Tuning a nanobody against a Sporosarcina DUF4351 protein

The surface this nanobody came to cover on its target, a DUF4351 domain-containing protein from Sporosarcina, was built from helices and mixed hydrophobic side chains with small, polar and charged ones. None of these binders was made or assayed, so every structure and outcome is a prediction.

Target sequence: MTLADQWREEGLQKGIEKGKQIGKEEALAEVAANQLTERFGKLPVDIKDAIMRADSIALGLLLSNIFRYESVEDVWKYIQ

Starting nanobody (VHH) sequence: EVQLVESGGGLVQAGGSLRLSCVASGITVSDSILAWYRQPPGNERDWVATILGEHIFYADSVKGRFTVSRDNAKNTLYLQMNSLEPEDTATYYCWDVLNGIWGQGTLVTVSS

In silico complex, binder last:
Amino acid sequence: MTLADQWREEGLQKGIEKGKQIGKEEALAEVAANQLTERFGKLPVDIKDAIMRADSIALGLLLSNIFRYESVEDVWKYIQ
Amino acid sequence: EVQLVESGGGLVQAGGSLRLSCVASGITVSDSILAWYRQPPGNERDWVATILGEHIFYADSVKGRFTVSRDNAKNTLYLQMNSLEPEDTATYYCWDVLNGIWGQGTLVTVSS
Repeated sequence: MTLADQWREEGLQKGIEKGKQIGKEEALAEVAANQLTERFGKLPVDIKDAIMRADSIALGLLLSNIFRYESVEDVWKYIQ
Repeated sequence: EVQLVESGGGLVQAGGSLRLSCVASGITVSDSILAWYRQPPGNERDWVATILGEHIFYADSVKGRFTVSRDNAKNTLYLQMNSLEPEDTATYYCWDVLNGIWGQGTLVTVSS
């Protein structure tokens, strides 16, 4: 395998890994929005926007604690 | 089909330790977001810990006493519980955050 082939393979692998990360965050954001809507009804626009911007760590913690929320405003403890 | 099976619960004296296991099938624990919850008798489920990739997060009430780990070869999540107190008495559940799947629970009773 040539050096050029090595560089091409590394670039392709990095693109695949980045696409998988983006897909996980989009899926997690969709799950969070759906579960919050089911529990609290229509989400305020600022909360919907913050969910879409949050990384996977913030969304995972948000979802892990969903049964403790008294209102949708409790999500602000985990997203900003 | 995703399944989570908890085990390792039992009766233990205050100050003691237990290790709970959650064996997964239908998912890979290293690729999942998994949480431990507990439900004290007559109360609602309460969050204990979450593992997400290389990150592990704990409720304040258990931080320093409980440790989450996983064994990828056995597809198993663990909860090591040390310095147990009667207030830790609960049914402990493993939860798959993304799929919304709960295990059946394992009862931990801490006596004084």

Numbering runs sequentially along each chain and follows no antibody scheme. A script made each variant from the best design so far, and changes were kept only when the variant came out ahead. The starting design could not be placed on the target with confidence, so it offered no contacts for comparison.

The first variant changed T to S at position 50 and L to W at position 52, both in CDR2, and it underperformed the starting design in silico. One change removed a methyl group and the other added a large aromatic ring. Neither design had a dependable binding orientation, which left the cause open.

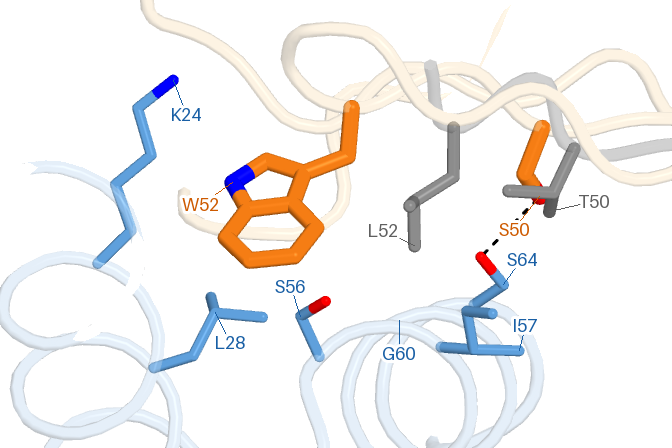
T to S at position 50 and L to W at position 52 near target K24, L28 and S64, with old side chains gray, new ones orange and target residues blue. Dashes in these pictures mark polar contacts in a single prediction; only those that persist from model to model count as bonds in the text.

With T to P at position 50 and L to M at position 98, in CDR3, predicted binding was weaker than for the start. Proline removes a backbone hydrogen-bond donor and can distort a strand, but there were no trustworthy contacts to implicate it over the methionine.

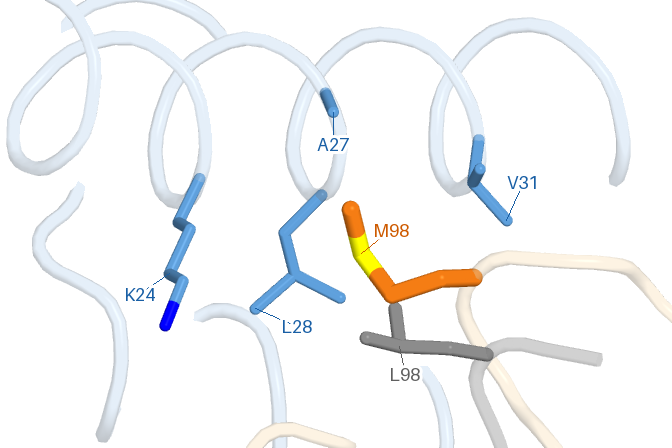
L to M at position 98, with target K24, A27, L28 and V31.

Changing L to Y at position 52 and W to M at position 95 also underperformed the start in silico. CDR2 gained an aromatic ring while CDR3 lost one, and the complex remained too uncertain to interpret.

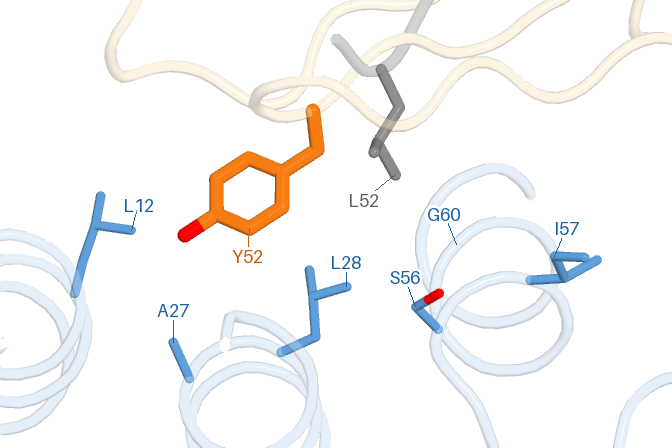
L to Y at position 52, with target A27, L28, S56, I57 and G60.

Next came T to D at position 50 with L to P at position 52, and predicted binding was again weaker. A charge is costly to bury and proline restricts the backbone, so either could have disturbed CDR2, though no reliable structure supported this.

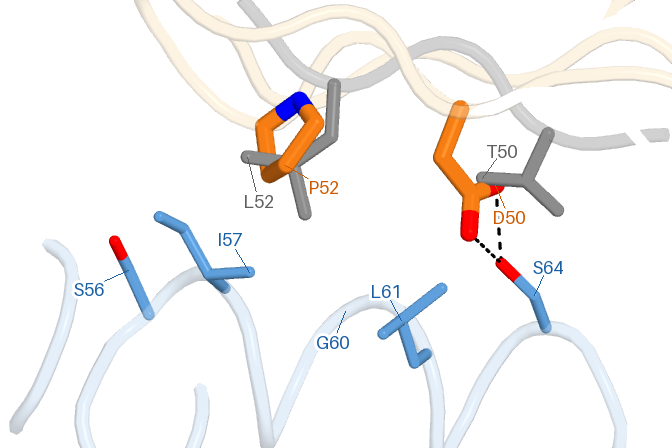
T to D at position 50 and L to P at position 52, with target I57, G60, L61 and S64.

A variant with W to H at position 95 and V to R at position 97 underperformed the start in silico as well. It replaced hydrophobic CDR3 side chains with more polar ones, and its placement on the target stayed unresolved.

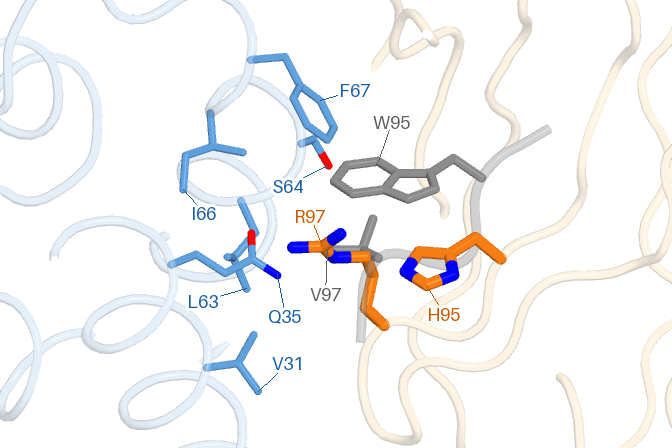
W to H at position 95 and V to R at position 97, with target V31, Q35, L63 and F67.

Pairing T to S at position 50 with G to N at position 100 gave stronger predicted binding, and this became the best design so far. The nanobody now had a defined orientation, in which its S50 hydrogen-bonded to target S64 and its N100, in CDR3, brushed target Q35. Serine may have fitted where the branched threonine was awkward. However, the same serine had not been enough alongside W52, and neither change was tried alone.

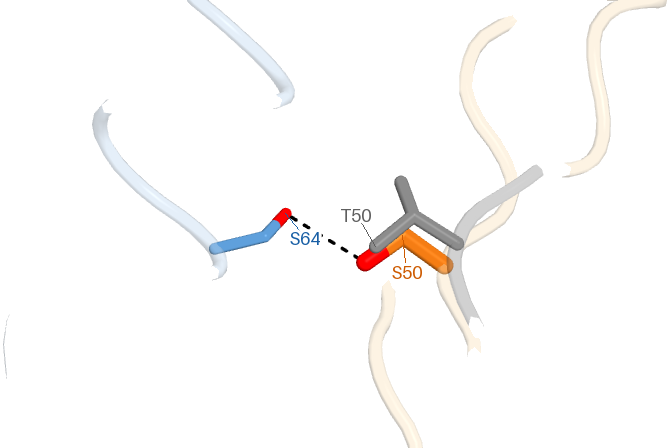
T to S at position 50, with target S64.

On that background, A to L at position 35 and S to D at position 50 made predicted binding weaker. Binder A35, in CDR1, had lightly contacted target S64, the same residue that binder S50 bonded to. The variant lost its clear placement, possibly because added bulk and charge did not fit around that small target serine.

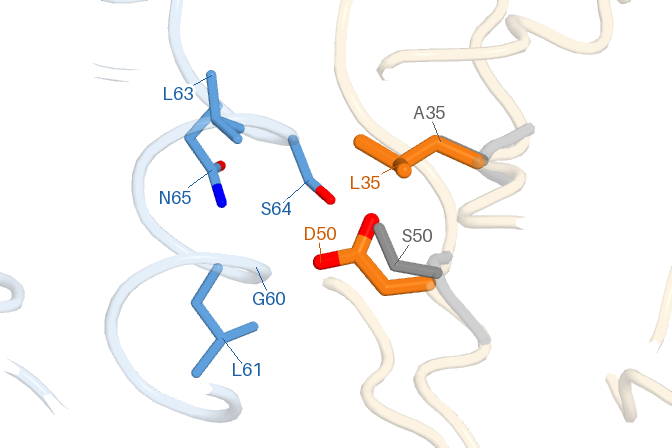
A to L at position 35 and S to D at position 50, laid onto the earlier design's pose, with target G60, L63, S64 and N65.

The combination of V to I at position 29, S to T at position 50 and N to G at position 100 underperformed the best design so far in silico. It undid both retained changes, and the orientation became uncertain again. Binder V29, in CDR1, had made no consistent target contact, so the reversions were the likelier cause.

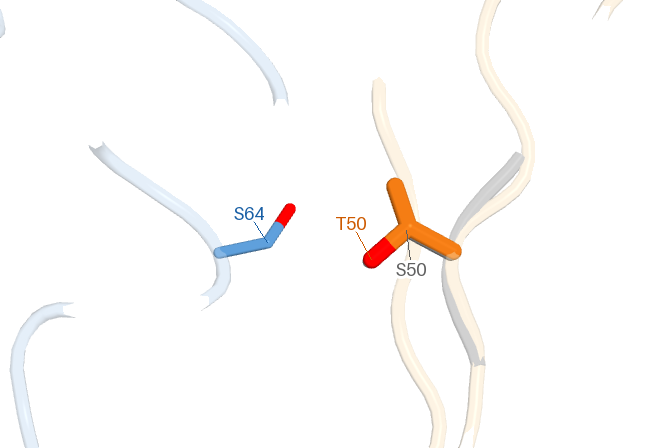
S to T at position 50, with target S64.

Changing only V to A at position 97 led to weaker predicted binding. The valine had rested against target L63 and formed a backbone hydrogen bond to target Q35. With alanine no dependable complex emerged, suggesting that this design needed the valine's extra hydrophobic bulk.

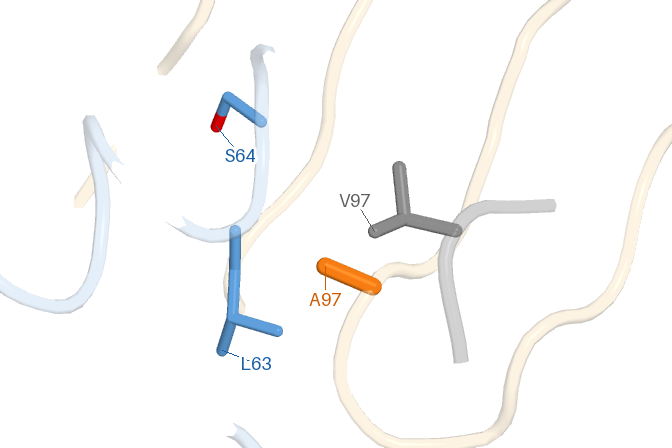
V to A at position 97, with target L63 and S64.

L to W at position 52, on its own, underperformed in silico by a wide margin. The leucine had lain against target I57 and G60, whereas the tryptophan variant could not be placed reliably. The larger ring may not have fitted the space that leucine occupied in this design.

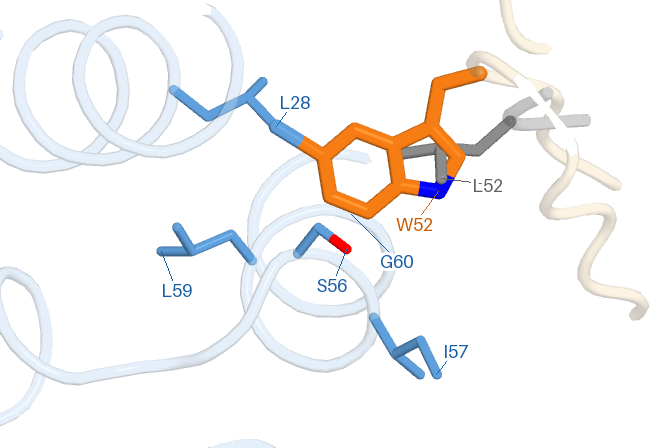
L to W at position 52, with target L28, S56, I57 and G60.

The next variant combined I to F at position 33, L to W at position 52 and G to D at position 53, and it outperformed the best design so far in silico. In CDR1, I33 had contacted only target L28, while F33 also reached target G60 and L63. Glycine leaves an open spot on a helix that a flat ring can cover. Binder W52 only grazed target L28 and S56, and binder D53 formed a salt bridge with target K24, where the glycine had made no lasting contact.

Meanwhile, binder Y37 and W95 stopped packing against target S64, and binder L98 left target L28. The interface had apparently shifted, which might explain why tryptophan was now tolerated, although no single change could be credited. All three were carried forward.

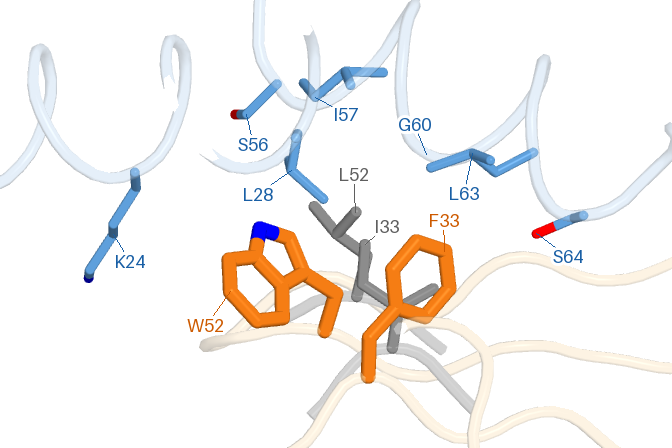
I to F at position 33 and L to W at position 52, with target K24, L28, G60 and L63.

V to A at position 97 was then tried on the new background, and predicted binding was far stronger, so it was kept. Like valine, the alanine contacted target L63 and made the backbone hydrogen bond to target Q35. The gains appeared in CDR2, where D53 now packed against target K24 and F57 against target G60. With binder F33 also reaching target L63, a smaller residue at 97 may have let the nanobody settle closer. The same change had thus given opposite results in different surroundings.

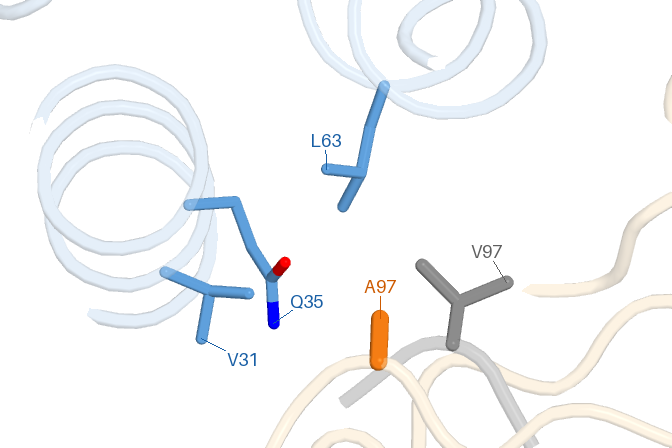
V to A at position 97, with target V31, Q35 and L63.

D to M at position 53 together with F to A at position 57 underperformed in silico. The methionine touched target K24, E25 and S56 but could not keep the salt bridge. The phenylalanine had covered target I57, G60 and L61, while alanine scarcely reached L61. Binder W52 also left target K24 for S56 and I57, hydrogen-bonding to the S56 backbone. These new contacts seemingly did not repay the loss of the charge, the ring or both.

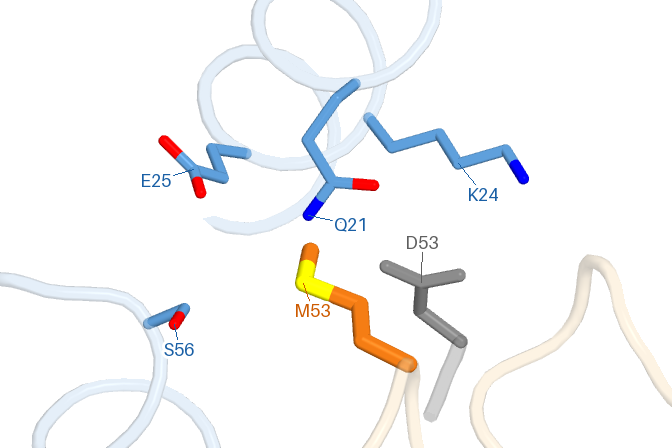
D to M at position 53, with target Q21, K24, E25 and S56.

With S to Y at position 50, D to Y at position 53 and F to L at position 57, predicted binding was much weaker. The original residues had supplied a hydrogen bond to target S64, the salt bridge to target K24 and aromatic cover for target I57, G60 and L61. No clear orientation survived their replacement. Crowding by tyrosine at 50 was plausible but could not be separated from the other changes.

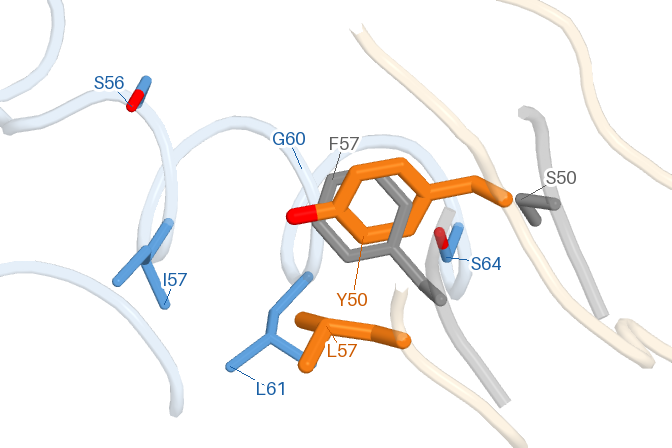
S to Y at position 50 and F to L at position 57, with target I57, G60, L61 and S64.

Changing S to G at position 50 and H to T at position 55 underperformed heavily in silico. This removed the hydroxyl that bonded to target S64 and the CDR2 ring that leaned on target I57, and the placement became unreliable. Either loss, or extra flexibility from glycine, could have been responsible.

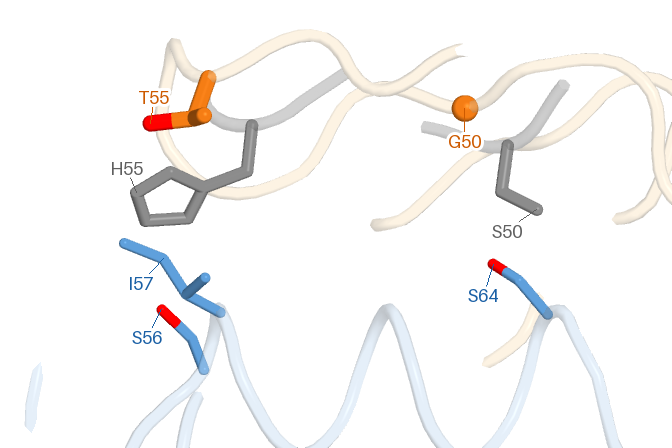
S to G at position 50 and H to T at position 55, with target S56, I57 and S64.

F to Y at position 57 and L to G at position 98 produced stronger predicted binding, and both were retained. Tyrosine preserved the ring's contacts with target I57, G60 and L61 and added a hydrogen bond to the backbone of target S56. Binder L98 had packed against target V31, while glycine only skimmed V31 and Q35, and binder W52 gained contact with target A27. The new hydrogen bond was an appealing explanation, but removing bulk from CDR3 might also have helped.

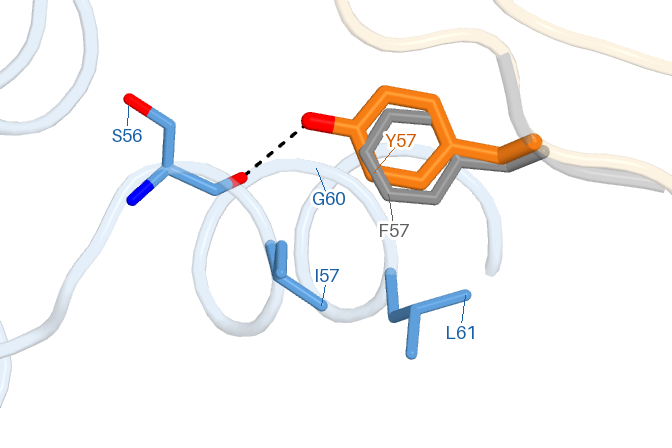
F to Y at position 57, with target S56, I57, G60 and L61.

Y to T at position 57 greatly underperformed that design in silico. Threonine still contacted target L61 but lost I57, G60 and the bond to the S56 backbone. It has a hydroxyl too, so this isolated change pointed to the reach and broad face of the ring.

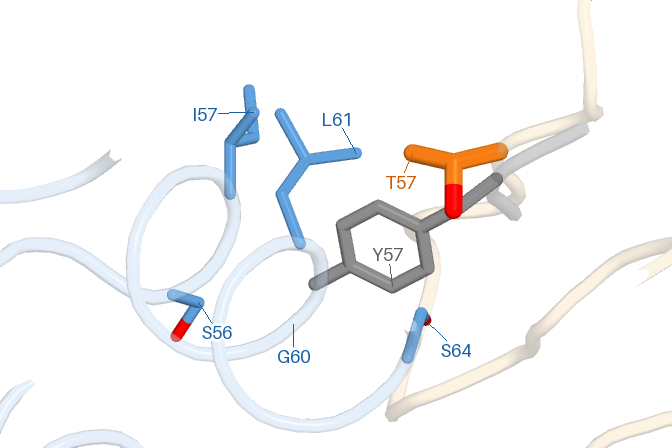
Y to T at position 57, with target S56, I57, G60 and L61.

After W to L at position 52, predicted binding was far weaker. Tryptophan had spanned target K24, A27 and L28, whereas leucine reached only L28. This reversed the earlier preference for leucine, probably because position 52 now faced a different patch, where a wide ring could lie along the lysine's hydrocarbon stem and its hydrophobic neighbours. Binder W95 gained contact with target Q35, which evidently did not compensate.

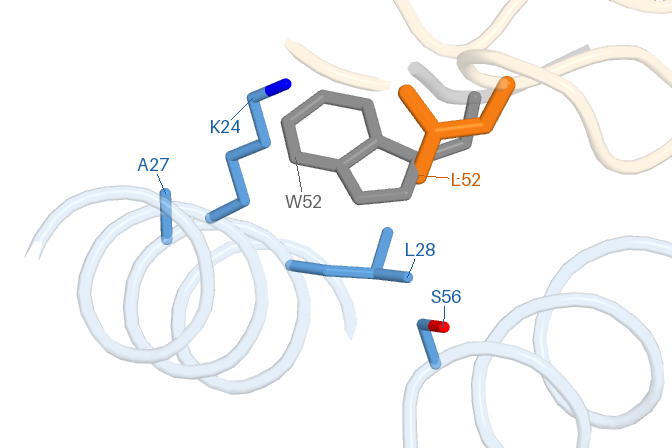
W to L at position 52, with target K24, A27, L28 and S56.

W to Y at position 52 with W to M at position 95 also gave much weaker predicted binding. Tyrosine kept target K24 and L28 and hydrogen-bonded to the K24 backbone, but it missed A27. Binder W95 had packed against target F67, while methionine found no stable partner. The loss of either tryptophan's surface could have accounted for the result.

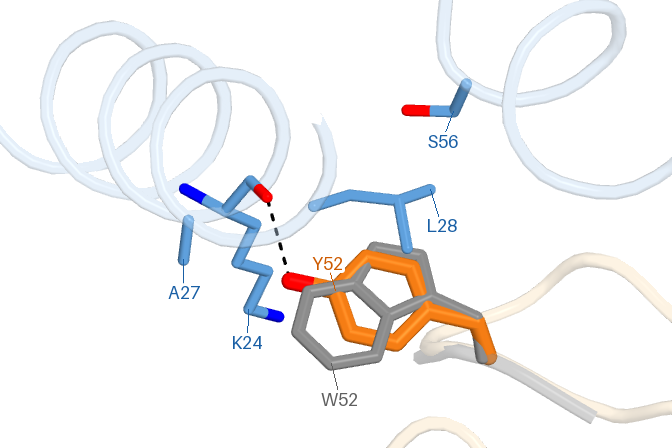
W to Y at position 52, with target K24, A27, L28 and S56.

The best design overall was therefore the one that introduced Y57 and G98, on top of F33, S50, W52, D53, A97 and N100. Its predicted binding was far stronger than that of the start, and its interface was modelled with confidence.

Final nanobody sequence: EVQLVESGGGLVQAGGSLRLSCVASGITVSDSFLAWYRQPPGNERDWVASIWDEHIYYADSVKGRFTVSRDNAKNTLYLQMNSLEPEDTATYYCWDAGNNIWGQGTLVTVSS

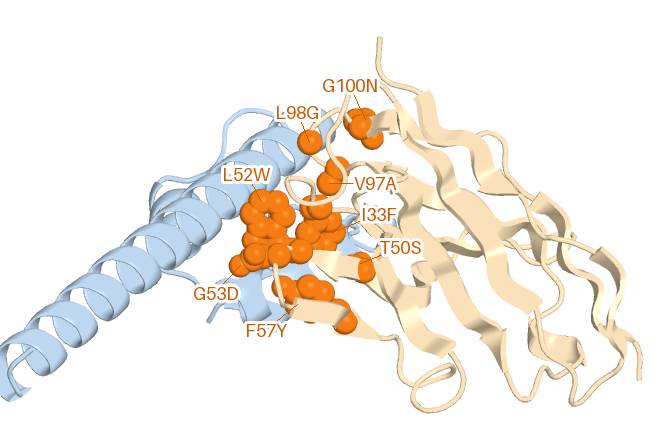
The whole final complex, with the target pale blue, the binder pale orange and the side chains that differ from the start as orange spheres.

Taken together, the predictions favored a binder that spread aromatic rings across the target's helices. Binder F33 covered target L28, G60 and L63, binder W52 covered target K24, A27 and L28, and binder Y57 covered target I57, G60 and L61 while bonding to the S56 backbone. Single changes gave the firmest support for W52 and Y57. Target F67 met further rings from binder W95 and the framework residues Y37 and W102.

Between the rings, the predictions favored small side chains and matched polar partners. Binder S50 and framework W47 hydrogen-bonded to target S64, and binder A97, next to the small G98, held target Q35 through a backbone bond. Binder N100 ended up against target Q35 and hydrogen-bonded to target E38. Acidic residues met the target's positive charges, with binder D46 pairing with target R68 and binder D31 with target K24. In the final model, binder D53 only packed against that lysine.

The predictions disfavored shrinking the rings at binder positions 52 and 57 in the final interface. Variants that replaced W95, or put proline, aspartate, tyrosine or glycine at position 50, also fared poorly, though always alongside other changes. W52 and A97 were favored only in designs that also carried F33 and D53, so those preferences should not be assumed to transfer to another binder on their own.